# Reading a nanobody interface one variant at a time

The target is an ABM domain-containing protein from Alteromonadales: MQVLELVTFKAKAGTSHEKIIELNELVMEKVKEFQGFIYRSLCYQSTNQSWIDVVYWQDEASAKLAQEQFMQSEVCQQLMSVIDVESTQLQHADILLSSCTQESEQSG

The starting nanobody, numbered sequentially along its chain: EVQLVESGGGLVQAGGSLRLFCAASGFDPEGSVTAWLRQAPGKRREWVALISSDGSATYADSVKDRFTISRDNAKNTVSLQMNSLKPEDTAIYFCARFDRFSPSLWGQGTQVTVSS

Folding the sequences together gives this model.
């Protein structure tokens, strides 16, 4: 079952949008190489000053492995230094319908 | 029951040293990412040091070269050696397990006070 990974966070006071985007461009290049990666969008919600990172994985196992690999990366550590770690929220959900590339099944 | 319990906090003079310990029970910290965070008065918790599942360590710029994080897998503990302490290091120090980029388990915290 394909999985949505939804992460929300706020930046530390004094951290620029440019810095968050710059680091997340490096995250994008890393995450695209992980097994099971399907899709990612980084969004910003100006009304409550929150960042929203939306990632699709082929299955729960891929998402878990990617997390372990990402947490070992230097770019993850750089992000942790500029975000409000207490504000970070993580959710997972099964993807039931998506217009992004999903593997077809035989149920045709 | 899954827990993290910090110990080793106290009062120390500026320039002194202190060692904190984080004891894990109910899970194996060897396969996890563990971090030390701190909360200074009136501030939110901020990251201080992190040890990855492979044993790699990383530090916030404010403590680099003064603090050392390490893991003792036989005792299921993660420790933070703090040297050359400054008054601005005064805070409640928390250890946390990170799952999926997010802290998933917090300890109760241990107070470190650095007097000038």
């Amino acid at each position: 079952m394909q999985v949505l990974e939804l992460v929300t966070f706020k930046a530390k006071a004094g951290t620029s949008h440019e810095k968050i985007i710059e680091l997340n461009e490096l995250v994008m290049e890393k995450v695209k190489e992980f097994q099971g990666f399907i899709y990612r969008s980084l969004c910003y919600q100006s009304t409550n000053q929150s960042w929203i990172d939306v990632v699709y994985w082929q299955d729960e196992a891929s998402a878990k492995l990617a997390q372990e690999q990402f947490m070992q990366s230097e770019v993850c550590q750089q992000l942790m230094s500029v975000i409000d770690v207490e504000s970070t929220q993580l959710q997972h959900a099964d993807i039931l319908l998506s217009s992004c590339t999903q593997e077809s099944e035989q149920s045709g | 029951e899954v827990q993290l319990v910090e110990s080793g906090g106290g009062l120390v003079q500026a320039g002194g040293s202190l060692r904190l310990f984080c004891a894990a029970s109910g899970f194996d910290p060897e396969g996890s990412v563990t971090a030390w965070l701190r909360q200074a008065p009136g501030k939110r918790r901020e990251w201080v040091a992190l040890i990855s599942s492979d044993g790699s360590a990383t530090y916030a710029d404010s403590v680099k070269d003064r603090f050392t994080i390490s893991r003792d897998n036989a005792k299921n503990t993660v420790s933070l050696q703090m040297n050359s302490l400054k008054p601005e290091d005064t805070a409640i120090y928390f250890c946390a397990r990170f799952d999926r980029f997010s802290p998933s388990l917090w300890g109760q915290g241990t107070q470190v006070t650095v007097s000038s």

Every structure and change in binding described here is a computed prediction, not a measurement.

## CDR2 and CDR3

What happens when S52G, R100K and S102G arrive together? In CDR2, Ser52 rests against target Gln72. In CDR3, Arg100 forms a salt bridge with target Glu5 and lies along Gln67 and Leu90, while Ser102 meets target Thr88 and Leu90. Computed binding drops sharply, and no reliable pose emerges. The glycines may loosen both loops, but no single mutation can be blamed.

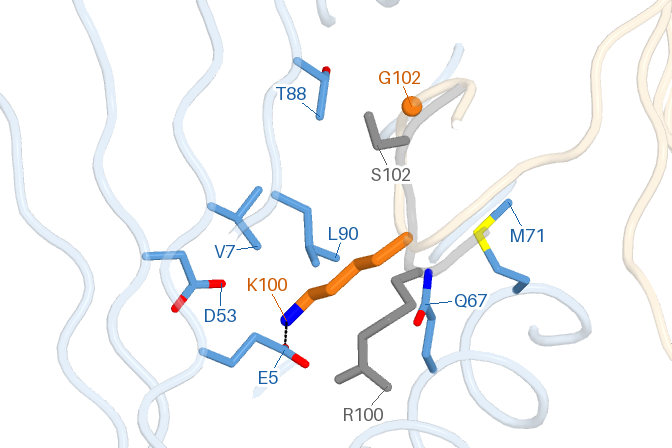
R100K and S102G near target Glu5, Gln67, Thr88 and Leu90, with old side chains gray, new ones orange and target residues blue. Here and below, any dashes link polar atoms that lie close in one sampled model; the description keeps to bonds found in a majority of the models.

Does D54S matter, given that Asp54 in CDR2 only grazes target Gln72? Computed binding holds level, and the starting design remains the incumbent. The serine hydrogen-bonds to Gln72, but contacts with target Met71 and Cys76 fade elsewhere, perhaps cancelling the gain.

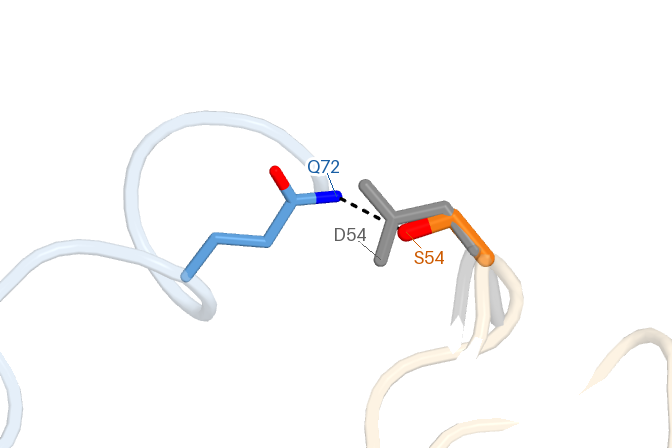
D54S beside target Gln72, with the old binder laid onto the new pose.

How about L50G, F98Y and P103Y? Leu50 in CDR2 touches target Met80. In CDR3, Phe98 covers target Met71, Met80 and Val85, and Pro103 brushes Val85. The variant underperforms badly in silico and cannot be placed with confidence. Removing a leucine and adding hydroxyls may spoil this greasy patch, though the effects are inseparable.

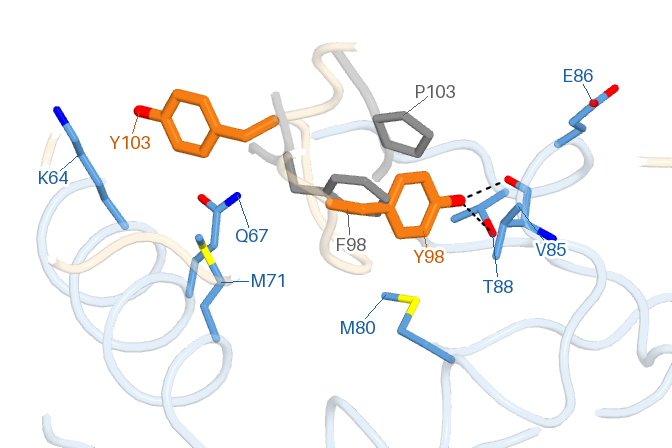
F98Y and P103Y near target Met71, Met80 and Val85.

What does D99F do in CDR3, where Asp99 skims target Gln67 and Leu90? Computed binding goes down. The ring hardly reaches Gln67, and binder Ser52 loses target Gln72, so the added bulk may disturb the fit without burying much surface.

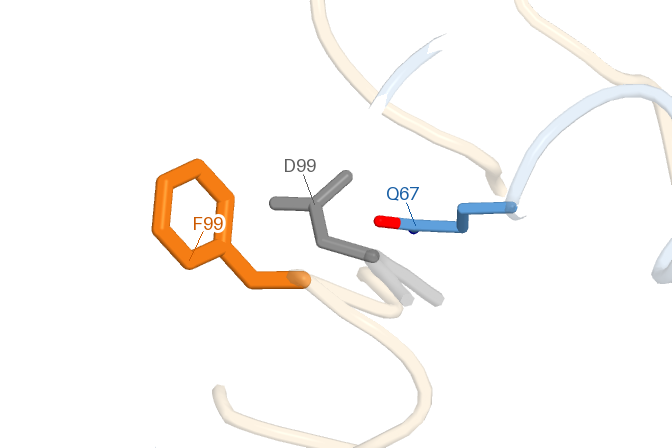
D99F beside target Gln67.

Suppose the mutations are V33W, T58H and D99T? Val33 in CDR1 contacts target Met71, Thr58 in CDR2 contacts target Gln77, and Asp99 is peripheral. In silico, the variant ties with the incumbent. Trp33 spreads across target Glu68, Met71 and Gln72, hydrogen-bonding to Glu68. His58 hydrogen-bonds to target Gln77, and Thr99 meets target Gln67. Yet binder Ser52 and Arg100 lose their hold on Gln72 and Gln67, so contacts seem to be traded rather than added.

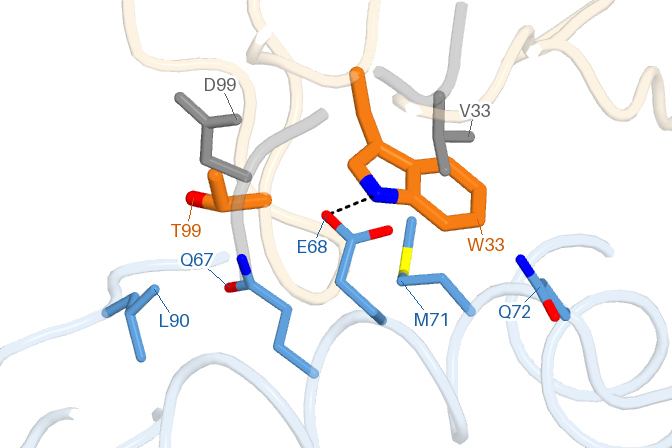
V33W and D99T near target Gln67, Glu68, Met71 and Gln72.

## CDR3 and the target's strands

What follows from R100N, which replaces the arginine paired with target Glu5? Computed binding is essentially unchanged. Asn100 hydrogen-bonds to Glu5, makes a backbone hydrogen bond with target Gln67 and stays against Leu90. The positive charge appears dispensable.

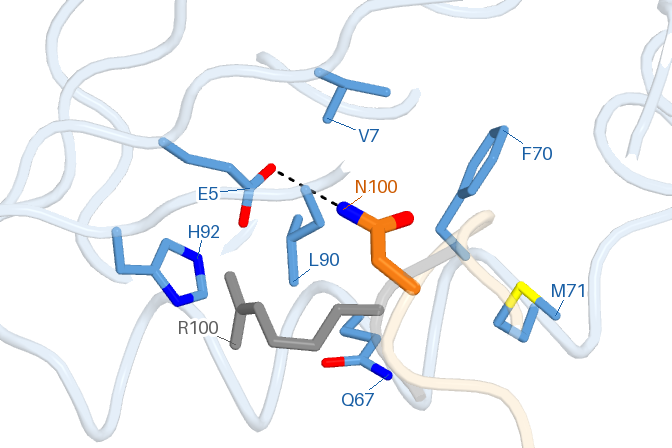
R100N near target Glu5, Gln67 and Leu90.

And R100Q, which swaps the same salt-bridging arginine for a slightly longer amide? This variant underperforms in silico, with no dependable pose. Glutamine may be unable to reproduce asparagine's hydrogen bonds, but no contacts are available to confirm that.

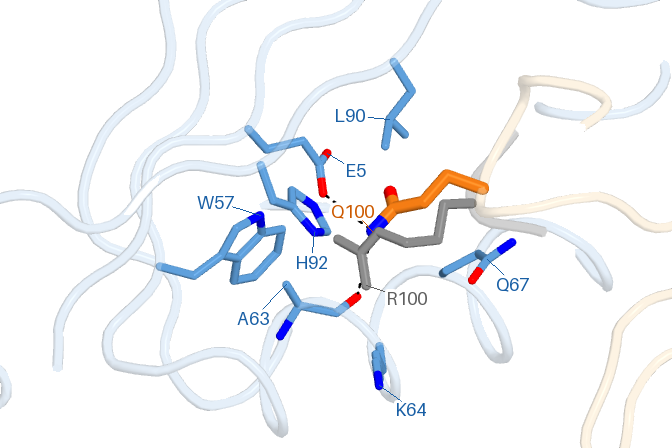
R100Q near target Glu5, Gln67 and Leu90.

What of P103S, at a proline that makes only glancing contact with target Val85? Computed binding falls, and the pose becomes uncertain. So faint a contact hardly explains this. Proline restricts the backbone, and may help hold CDR3 in shape.

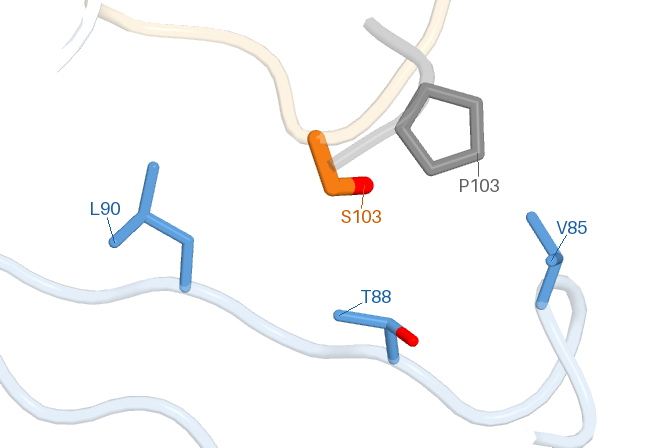
P103S near target Val85, Thr88 and Leu90, with the variant laid onto the earlier design's pose.

How do the charged mutations L50E, S53R and S102K fare? Leu50 sits against target Met80, Ser53 in CDR2 has no consistent partner, and Ser102 lies by target Thr88 and Leu90. The variant underperforms heavily in silico, yielding no trustworthy complex. Burying charge beside methionine or leucine is costly, a plausible cause that cannot be pinned on one mutation.

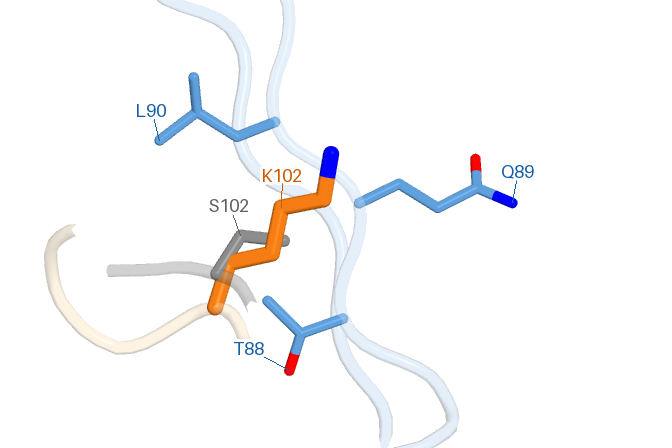
S102K near target Thr88, Gln89 and Leu90.

## All three loops along the target's helices and strands

What about V33I, S52V and R100G? Val33 touches target Met71, Ser52 touches target Gln72, and Arg100 bridges to target Glu5. Computed binding rises sharply, and this variant becomes the incumbent. Ile33 reaches target Glu68 as well as Met71, Val52 keeps Gln72, and Gly100 gives up the salt bridge and makes only faint contacts. Binder Ser53 gains a backbone hydrogen bond with Glu68, and Thr58 now meets Gln72. Branched nonpolar side chains and less bulk in CDR3 may seat the loops better on the helix, but the credit belongs to the set.

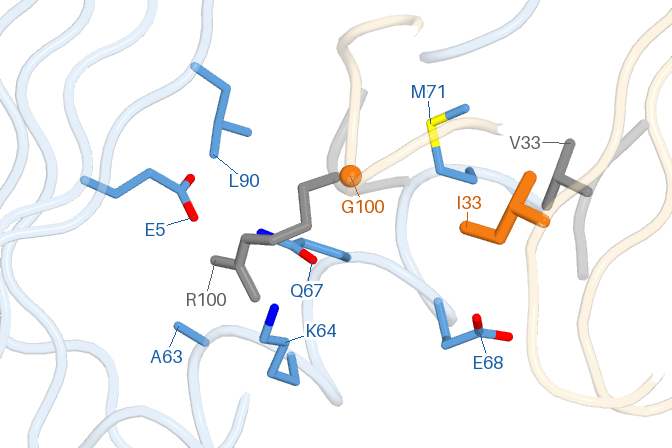
R100G and V33I near target Glu5, Gln67, Glu68 and Met71.

Does Y59R change anything in CDR2, where Tyr59 just brushes target Gln77? Computed binding stays where it was, so the mutation is not kept. Arg59 makes a backbone hydrogen bond with Gln77, which apparently adds little.

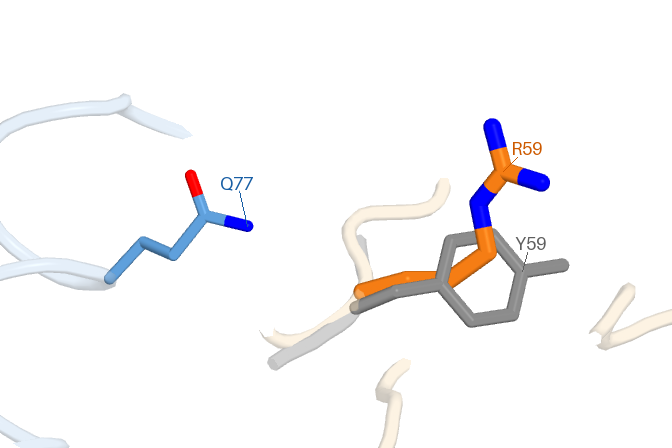
Y59R beside target Gln77.

What does S102Q bring? In the incumbent, Ser102 hydrogen-bonds to the backbone of target Thr88 and lies along Thr88, Gln89 and Leu90. The variant draws level in silico and is set aside. Gln102 bonds to the Leu90 backbone instead and keeps Gln89. Binder Phe101 gains target Val7 and Gln67, and Pro103 settles against target Val85, but this looks like an equivalent fit.

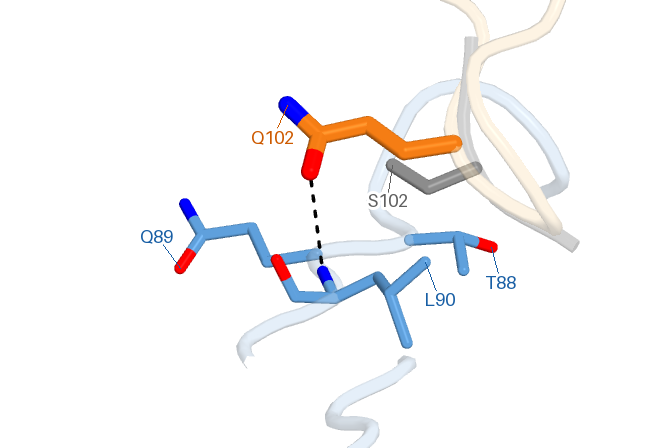
S102Q along target Thr88, Gln89 and Leu90.

Where do I33L, L50E and Y59E lead? Ile33 contacts target Glu68 and Met71, Leu50 now touches both target Met71 and Met80, and Tyr59 skirts target Gln77. Computed binding goes down steeply, leaving no credible pose. Every variant that replaces Leu50 has fared this way, suggesting that the methionines need a nonpolar partner, although that position never changes alone.

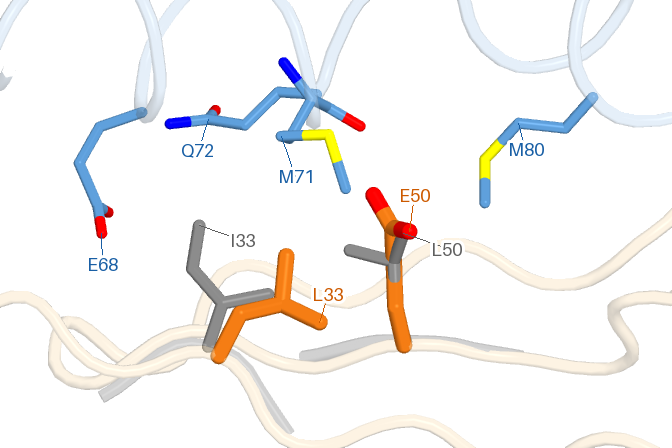
I33L and L50E near target Glu68, Met71 and Met80, with the variant laid onto the earlier design's pose.

What about S102A, which removes the hydroxyl bonded to the backbone of target Thr88? The variant outperforms the incumbent in silico and replaces it. Ala102 retains contact with target Thr88, Gln89 and Leu90. Elsewhere, binder Val52 gains target Met71, and Tyr59 makes a backbone hydrogen bond with target Gln77. A methyl group may fit this strand without the cost of stripping water from a polar group, a cost that serine's and glutamine's hydrogen bonds may not fully repay.

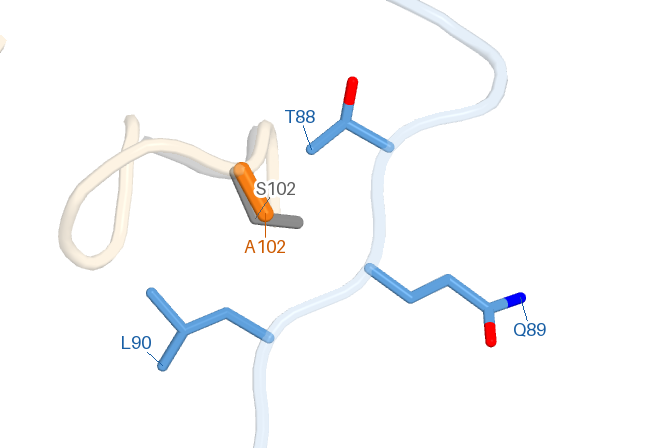
S102A along target Thr88, Gln89 and Leu90.

## The surface around target Met71

How does V52D play out, with Val52 lying against target Met71 and Gln72? Computed binding declines. Asp52 hydrogen-bonds to Gln72 but leaves Met71. Binder Ile33 and Ser53 lose their links to target Glu68, and Ser56 loses its hydrogen bond to Gln72. Repulsion between the new carboxylate and Glu68 is a likely contributor.

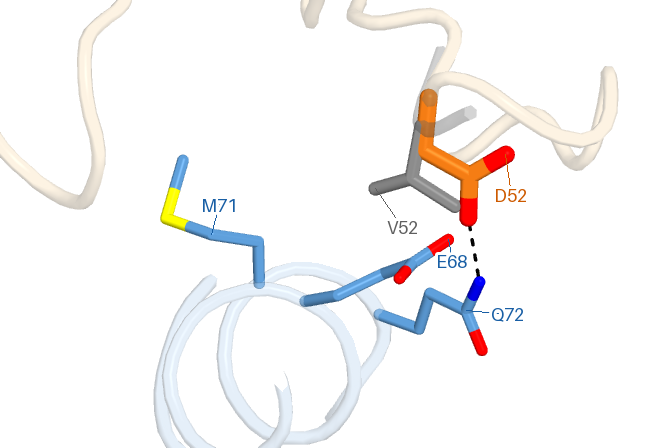
V52D near target Glu68, Met71 and Gln72.

What comes of I33W, T58V and F101Q? Ile33 meets target Glu68 and Met71, and Thr58 meets target Gln72. Phe101 in CDR3 nestles among target Phe70, Met71, Cys76, Leu79, Met80, Ile83 and Thr88. The variant underperforms by a wide margin in silico. Trp33 adds target Gln67 and Val58 adds target Gln77, but Gln101 keeps only Phe70 and Met71. Binder Val52 and Phe98 also lose Met71, and Ser53 loses its backbone bond with Glu68. Vacating the hydrophobic pocket is the likeliest cause, especially as Trp33 was tolerated in an earlier combination, though F101Q is never tested alone.

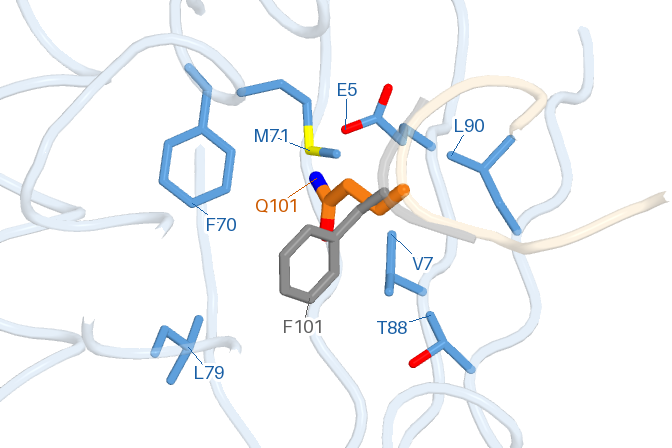
F101Q near target Phe70, Met71, Leu79 and Thr88.

And what does T58N do, where Thr58 leans on target Gln72? Computed binding goes up, making this variant the incumbent. Asn58 keeps Gln72 and hydrogen-bonds to the backbone of target Met71 and Ser73. Its amide seems well placed to satisfy exposed main-chain groups where the helix ends. That apparently outweighs the loss of binder Val52's contact with Met71, Phe98's with target Met80 and Tyr59's bond with target Gln77.

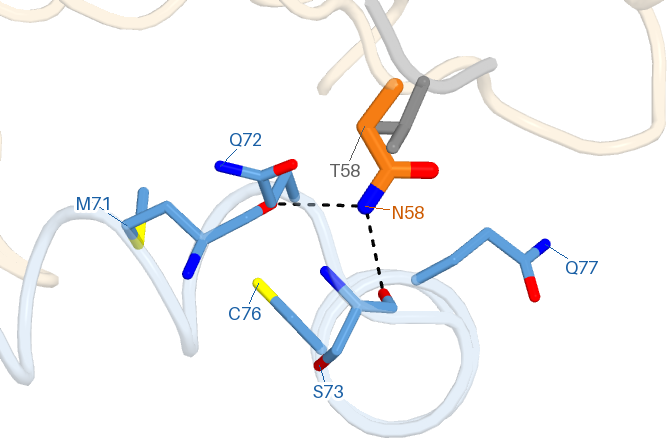
T58N near target Met71, Gln72 and Ser73.

## The whole interface

The best design carries V33I, S52V, T58N, R100G and S102A, and far outperforms the starting nanobody in silico, with a confidently predicted interface: EVQLVESGGGLVQAGGSLRLFCAASGFDPEGSITAWLRQAPGKRREWVALIVSDGSANYADSVKDRFTISRDNAKNTVSLQMNSLKPEDTAIYFCARFDGFAPSLWGQGTQVTVSS

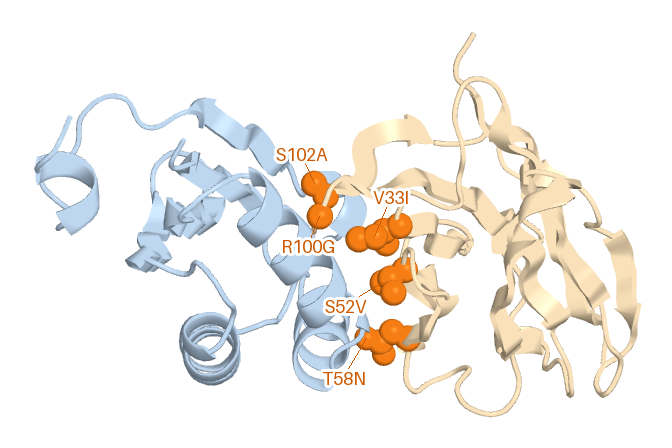
The final complex, with the target pale blue, the binder pale orange and side chains that differ from the start as orange spheres.

The predictions favor a nonpolar core. Binder Phe101 fills the target pocket lined by Phe70, Leu79, Met80 and Ile83, while binder Ile33, Leu50 and Phe98 gather around target Met71. Beside this core, they favor valine at binder position 52, alanine at 102 against the target's strand, and proline at 103. Position 100 needs no charge, and glycine serves there in combination with Ile33 and Val52.

Polar groups are favored where they have well-placed partners. Binder Asn58 bonds to the target backbone, and binder Ser53 and Ser56 to target Glu68 and Gln72. Framework Arg44 and Arg45, never varied, pair with the acidic patch of target Asp84 and Glu86.

The predictions argue against aspartate at binder position 52, phenylalanine at 99, glutamine at 100 and serine at 103. Less certainly, since these come only in combinations, they disfavor replacing Leu50 or Phe101 with small or polar residues. An added hydrogen bond does not by itself promise better computed binding, particularly when neighbouring contacts are lost.